# Changing a nanobody's loops against a Fic family protein

The target is a Fic family protein from Bacteroidota, and the sequence may cover only one of its domains.

Target sequence: MFPAARFLQVSMIEFENEILNNLLDKYEKFDSVFLTDIARVHAELLYIHPFREGNGRTARLLLNLMLRKNGWEILDFTKMNEELFEKYIFAVQSASMKNYQPMIEVIELLL

Starting nanobody: QVQLVESGGGLVQPGRSLRLSCAASGYDVASYPMAWYRQAPGKQRELVASILLSGKPDYADSVKGRFTISRDNGKNTVYLQMNSLKPEDTAVYYCNVKGRNYWGQGTQVTVSS

The site combined the target's loop residues K29 to D31, G71 to E73 and terminal L111 with helical residues including L35, K79, E105, E108 and L109. Numbering is sequential along each chain rather than by an antibody scheme. Every structure and binding outcome here was computed, not measured.

Each step was built on the running best and compared with it. Changed residues always belong to the binder, and the residues they touch belong to the target.

## Step 1: L53->I, R100->F

In CDR2, L53 lay against the target's D31, L35 and E108, with a backbone hydrogen bond to E108. In CDR3, R100 touched G71 and W72 and hydrogen-bonded to the G71 backbone.

The pair ranked better and became the running best. The pose shifted, I53 kept only E108, and F100 traded the hydrogen bond for added contact with K29 and F30. The binder's V2 and Y27 also reached F30. Broader burial of this aromatic patch may have outweighed losing the salt bridge from binder K56 to target E105.

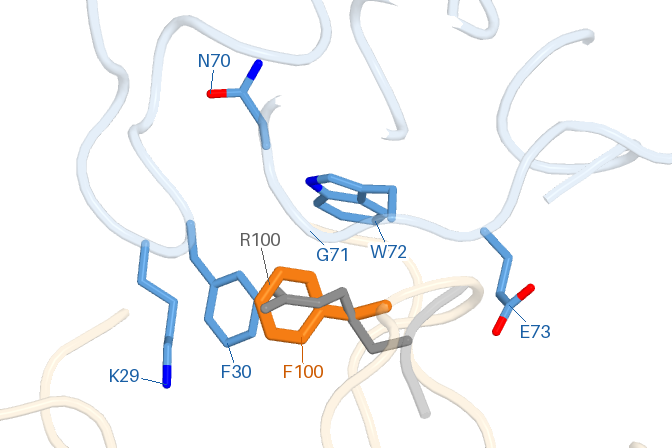
R100->F near the target's K29, F30, G71 and W72, with the old side chain gray, the new one orange and target residues blue. These views use one predicted model apiece and draw its polar contacts as dashes; the description keeps to bonds found in a majority of the models.

## Step 2: Y27->T, L52->V, G99->Y, F100->Y

Y27 in CDR1 touched the target's F30, and L52 in CDR2 touched E108 and L109. G99 made a backbone-to-backbone hydrogen bond with E73, beside F100 on the aromatic patch.

This set was computed to be strongly unfavorable, and no reliable pose emerged. Shrinking two contact residues while crowding position 99 could explain that, but no single change was isolated.

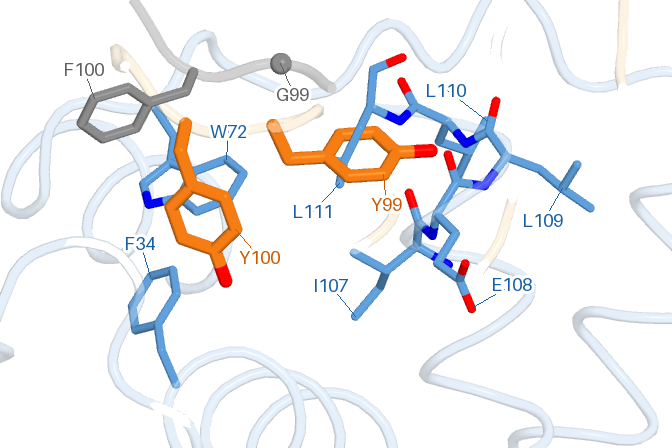
F100->Y and G99->Y, laid onto the earlier pose, with the target's W72, E108, L109 and L111.

## Step 3: S50->F, I53->L

S50 in CDR2 had no consistent target contact, while I53 touched and hydrogen-bonded to E108.

The variant ranked far worse. It could not be placed with confidence, so the contacts offered no explanation.

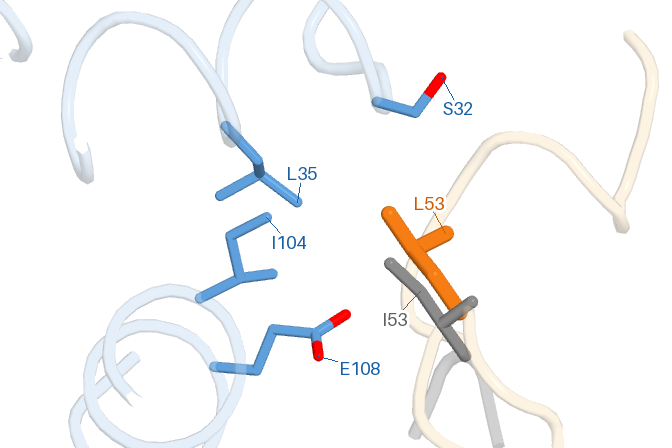
I53->L beside the target's S32, L35 and E108.

## Step 4: S31->D, I53->L, G99->A, F100->K

S31 in CDR1 only grazed the target's L35. I53 still held E108, G99 bonded to E73, and F100 covered K29, F30, G71 and W72.

The result was expected to be a stronger binder, and all four changes were carried forward. In another shifted pose, A99 kept the E73 bond and added contact with F30, as did L53, while the binder's D31 only brushed F30. K100 lay along W72 and hydrogen-bonded to the G71 backbone, and binder K56 regained its E105 salt bridge. Restoring polar anchors while still covering F30 plausibly helped, though the credit belongs to the set.

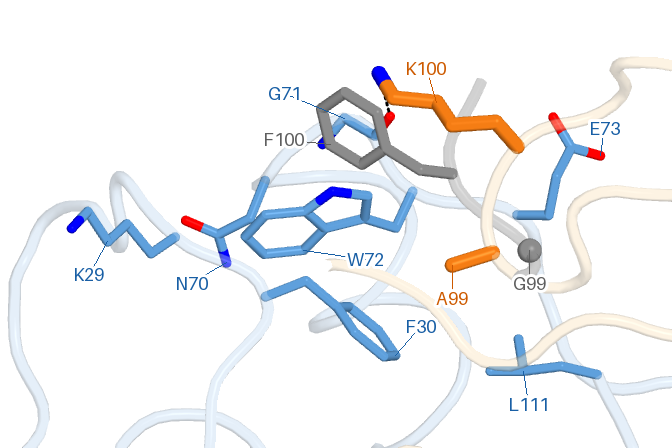
F100->K and G99->A among the target's F30, G71, W72 and E73.

## Step 5: Y32->S, S50->F, L52->F

Y32 in CDR1 rested on the target's F30. S50 just reached L109, and L52 lay across E105, E108 and L109.

These changes were computed to be favorable and gave the new running best. F50 met E108 and L109, F52 kept leucine's partners, and S32 largely let go of F30. The binder's D31 gained a salt bridge to K29, although its D58 lost one to K87.

The rings probably covered L109 and the glutamates' hydrocarbon stems more fully. F50 and L53 had also appeared together in step 3, so their value evidently depended on the surrounding residues.

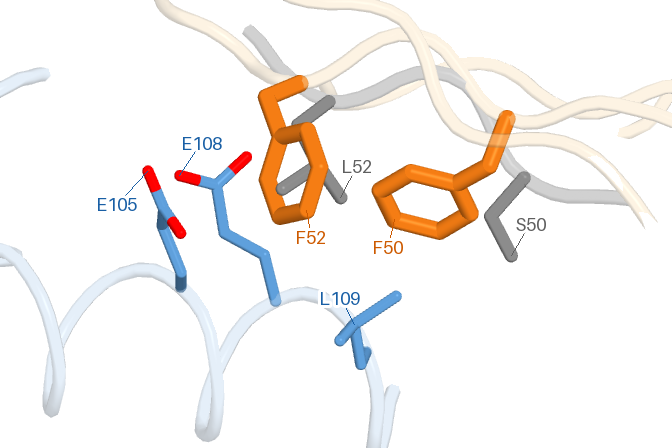
L52->F and S50->F facing the target's E105, E108 and L109.

## Step 6: P33->T, N101->T

P33 in CDR1 nestled among the target's F30, E108 and L111. N101 in CDR3 touched E73.

The double change ranked far worse, even though T33 hydrogen-bonded to E108 and T101 to E73. Position 33 lost F30 and L111. Exposed hydrogen bonds compete with water and may have been poor compensation for proline's nonpolar contacts and rigidity.

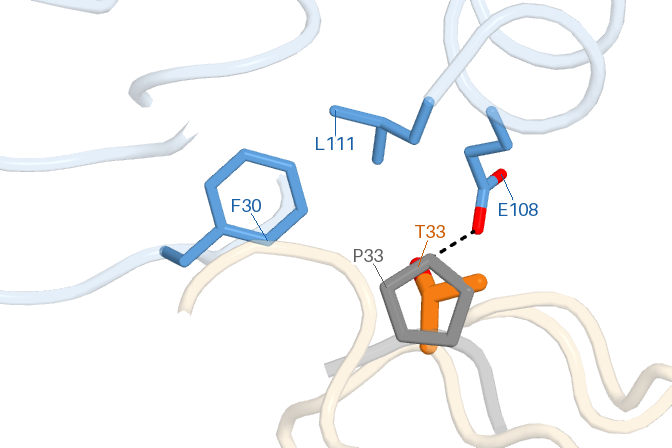
P33->T with the target's F30, E108 and L111.

## Step 7: F50->Y, F52->P

Both phenylalanines touched the target's E108 and L109, and F52 also reached E105.

A much weaker binder was expected from this pair. Y50 kept only L109, P52 scarcely reached E108, and binder K56 lost its salt bridge. Proline likely left the helix uncovered and may have distorted the loop.

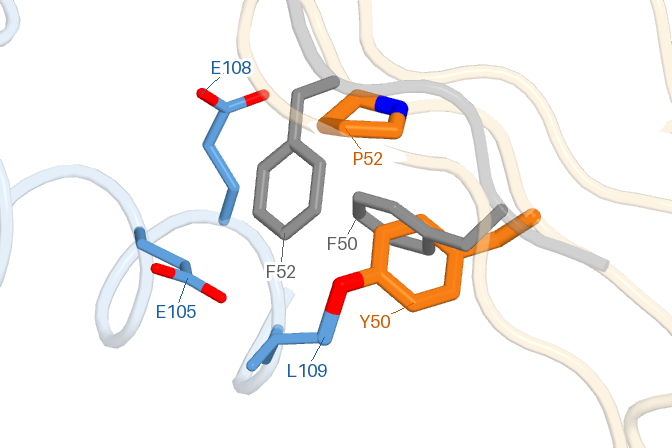
F50->Y and F52->P opposite the target's E105, E108 and L109.

## Step 8: F52->Y, K98->R

F52 spanned the target's E105, E108 and L109. K98 in CDR3 touched L111 and hydrogen-bonded to its backbone, close to the like-charged K79.

These conservative changes were computed to be unfavorable. Both new residues kept the same partners, so the contacts did not explain the result.

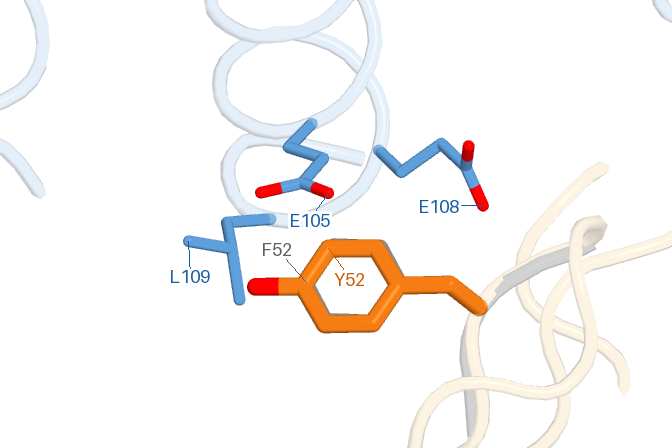
F52->Y against the target's E105, E108 and L109.

## Step 9: F50->S, F52->L, K100->R

F50 and F52 covered the helix around the target's L109, while K100 engaged G71 and W72.

Returning all three to their starting residues ranked worse. L52 and R100 kept their predecessors' partners, but S50 hardly touched L109, and the salt bridge from binder D31 to K29 disappeared. This fitted a benefit from the phenylalanines, without separating them from the change at 100.

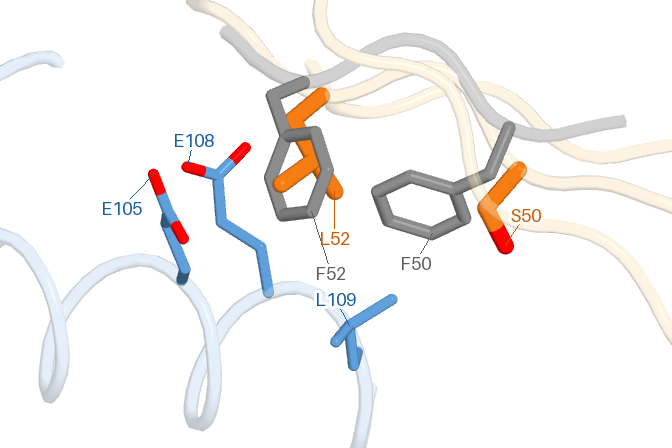
F52->L and F50->S near the target's E105, E108 and L109.

## Step 10: F52->P, L53->F, D58->S, A99->P

F52 lay on the helix, and L53 touched the target's D31 and L35 while bonding to E108. D58 in CDR2 skimmed L109. A99 touched F30 and bonded to E73.

The combination was computed to be highly unfavorable, with no dependable pose. Proline has no backbone NH and restricts loop shape, so it may have disturbed both loops.

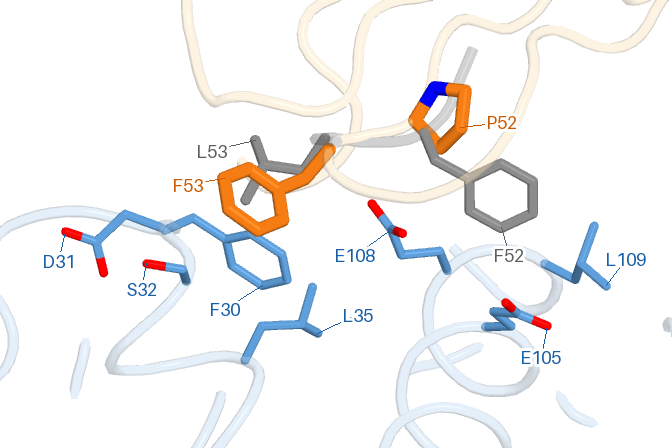
L53->F and F52->P with the target's D31, L35, E105, E108 and L109.

## Step 11: K98->M, A99->M

K98 held the target's L111, and A99 sat between F30 and E73.

With two methionines, the design was expected to be a far weaker binder, and its placement was uncertain. Methionine would remove any repulsion from K79 but cannot replace lysine's side-chain hydrogen bonding, and it may have been too bulky at 99.

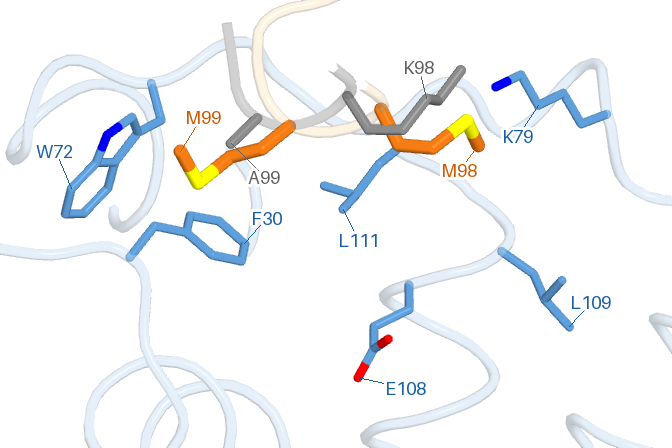
A99->M and K98->M near the target's F30, W72, K79 and L111.

## Step 12: S32->E, A99->E

S32 made only glancing contact with the target's F30, which A99 touched while bonding to E73.

The glutamates ranked far worse and yielded no trustworthy pose. Negative charge beside nonpolar F30 and acidic E73 was a plausible cause.

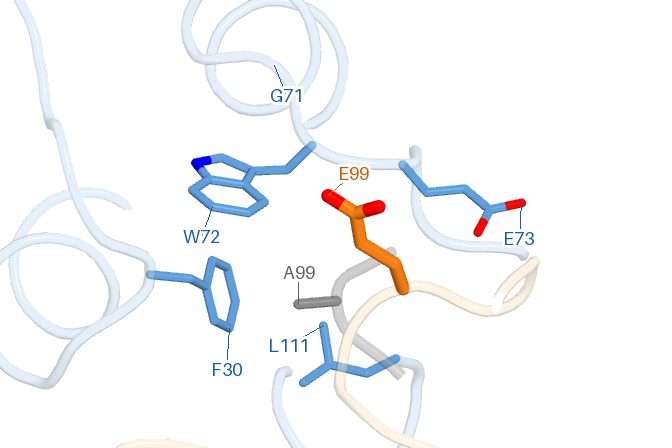
A99->E beside the target's F30, W72 and E73.

## Step 13: Y27->F, F50->W

Y27 by now only brushed the target's W72, while F50 touched E108 and L109.

The computed effect was strongly unfavorable. F27 had no stable contact, W50 kept only L109, and binder P33 lost L111. The larger ring may have fitted poorly and disturbed its neighbors.

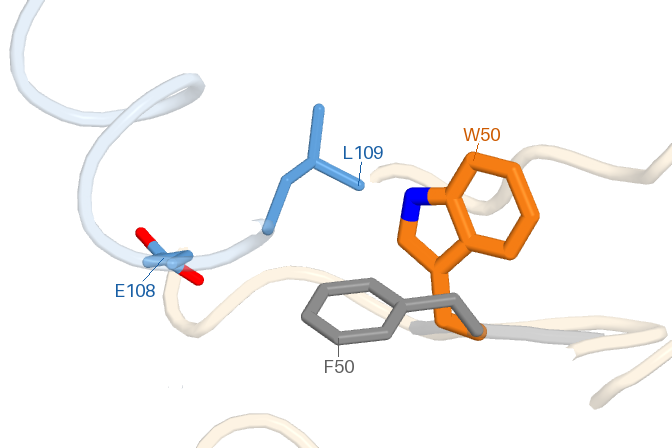
F50->W next to the target's E108 and L109.

## Step 14: P33->L, F52->N, D58->K

P33 touched the target's F30, E108 and L111, F52 spanned E105 to L109, and D58 was marginal at L109.

This trio ranked far below the running best. L33 lost L111, N52 kept only E108, and K58 merely grazed E105, whose salt bridge with binder K56 vanished. Reduced nonpolar coverage was a likely cost.

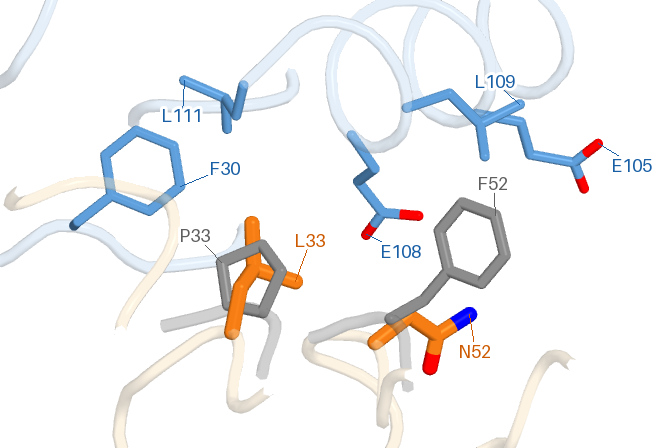
P33->L and F52->N with the target's F30, E105, E108, L109 and L111.

## Step 15: Y27->H, F50->L

Y27 sat at the edge of the target's W72, and F50 covered E108 and L109.

The expectation was a weaker binder. H27 made no lasting contact and L50 scarcely met E108, suggesting that leucine lacked the ring's reach. The binder's D61 also came near the like-charged target E83.

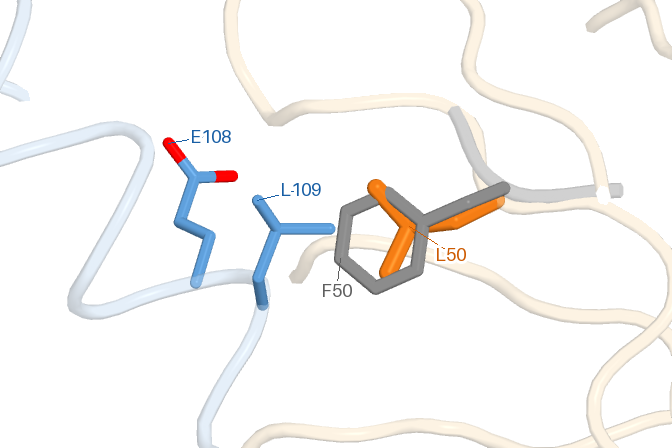
F50->L by the target's E108 and L109.

## Step 16: F50->Y, L53->P

F50 touched the target's E108 and L109. L53 touched D31 and L35, with its backbone bonded to E108.

The pair ranked far worse, and no pose was convincing. Proline could not donate that backbone hydrogen bond, although Y50, also present in step 7, may have shared the blame.

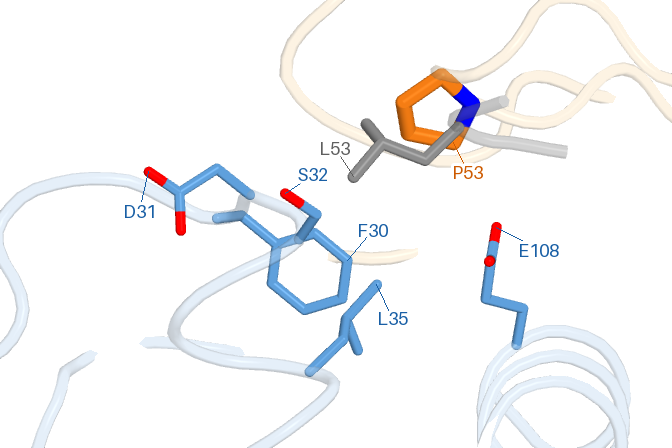
L53->P, laid onto the earlier pose, with the target's F30, D31, L35 and E108.

## Step 17: F50->H, K98->L, A99->K, K100->H

F50 lay on the helix. K98, A99 and K100 hydrogen-bonded to the backbones of the target's L111, E73 and G71, respectively.

Together these changes were computed to be very unfavorable. The pose shifted and those bonds were lost, although K99 found the I74 backbone. H50 lost L109, H100 had no persistent contact, and the binder's D31 approached the target's own D31. Losing the CDR3 anchors probably mattered.

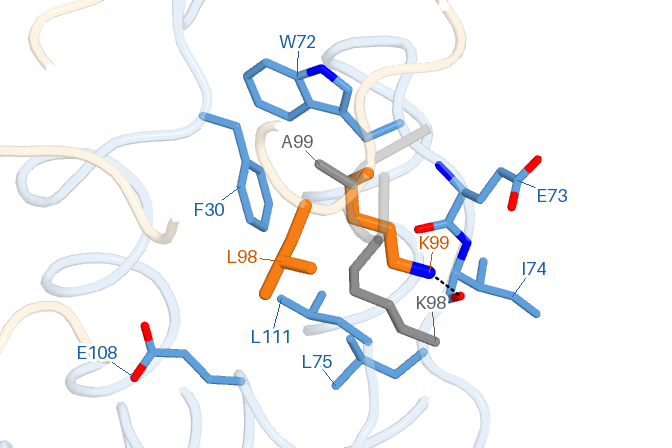
A99->K and K98->L among the target's F30, E73, I74 and L111.

## The best design

The step 5 design was the overall best. It ranked far better than the start and had a confidently predicted interface, carrying S31->D, Y32->S, S50->F, L52->F, G99->A and R100->K.

Final nanobody: QVQLVESGGGLVQPGRSLRLSCAASGYDVADSPMAWYRQAPGKQRELVAFIFLSGKPDYADSVKGRFTISRDNGKNTVYLQMNSLKPEDTAVYYCNVKAKNYWGQGTQVTVSS

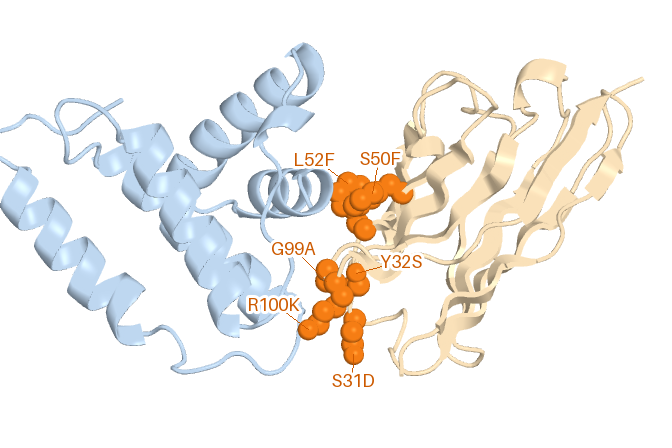
The final complex, with the target pale blue, the binder pale orange and side chains that differ from the start as orange spheres.

## What this target wants from a binder

The predictions favored nonpolar coverage backed by hydrogen bonds to the target's backbone. On the binder, that meant phenylalanines at 50 and 52 over the target's E108 and L109, proline at 33 against F30 and L111, and leucine at 53 near L35, with its backbone free to bond to E108.

In CDR3, they favored lysine at 98 for the target's L111, a small residue at 99 between F30 and E73, and lysine at 100 for G71 and W72, although phenylalanine served there in another pose. Binder D31 and K56 added salt bridges to target K29 and E105.

They disfavored sets that put proline at 52 or 53, put anything larger than alanine at 99, or replaced P33, F50, F52 or K98, even conservatively. Every step combined changes, so these preferences are inferences about residues in context.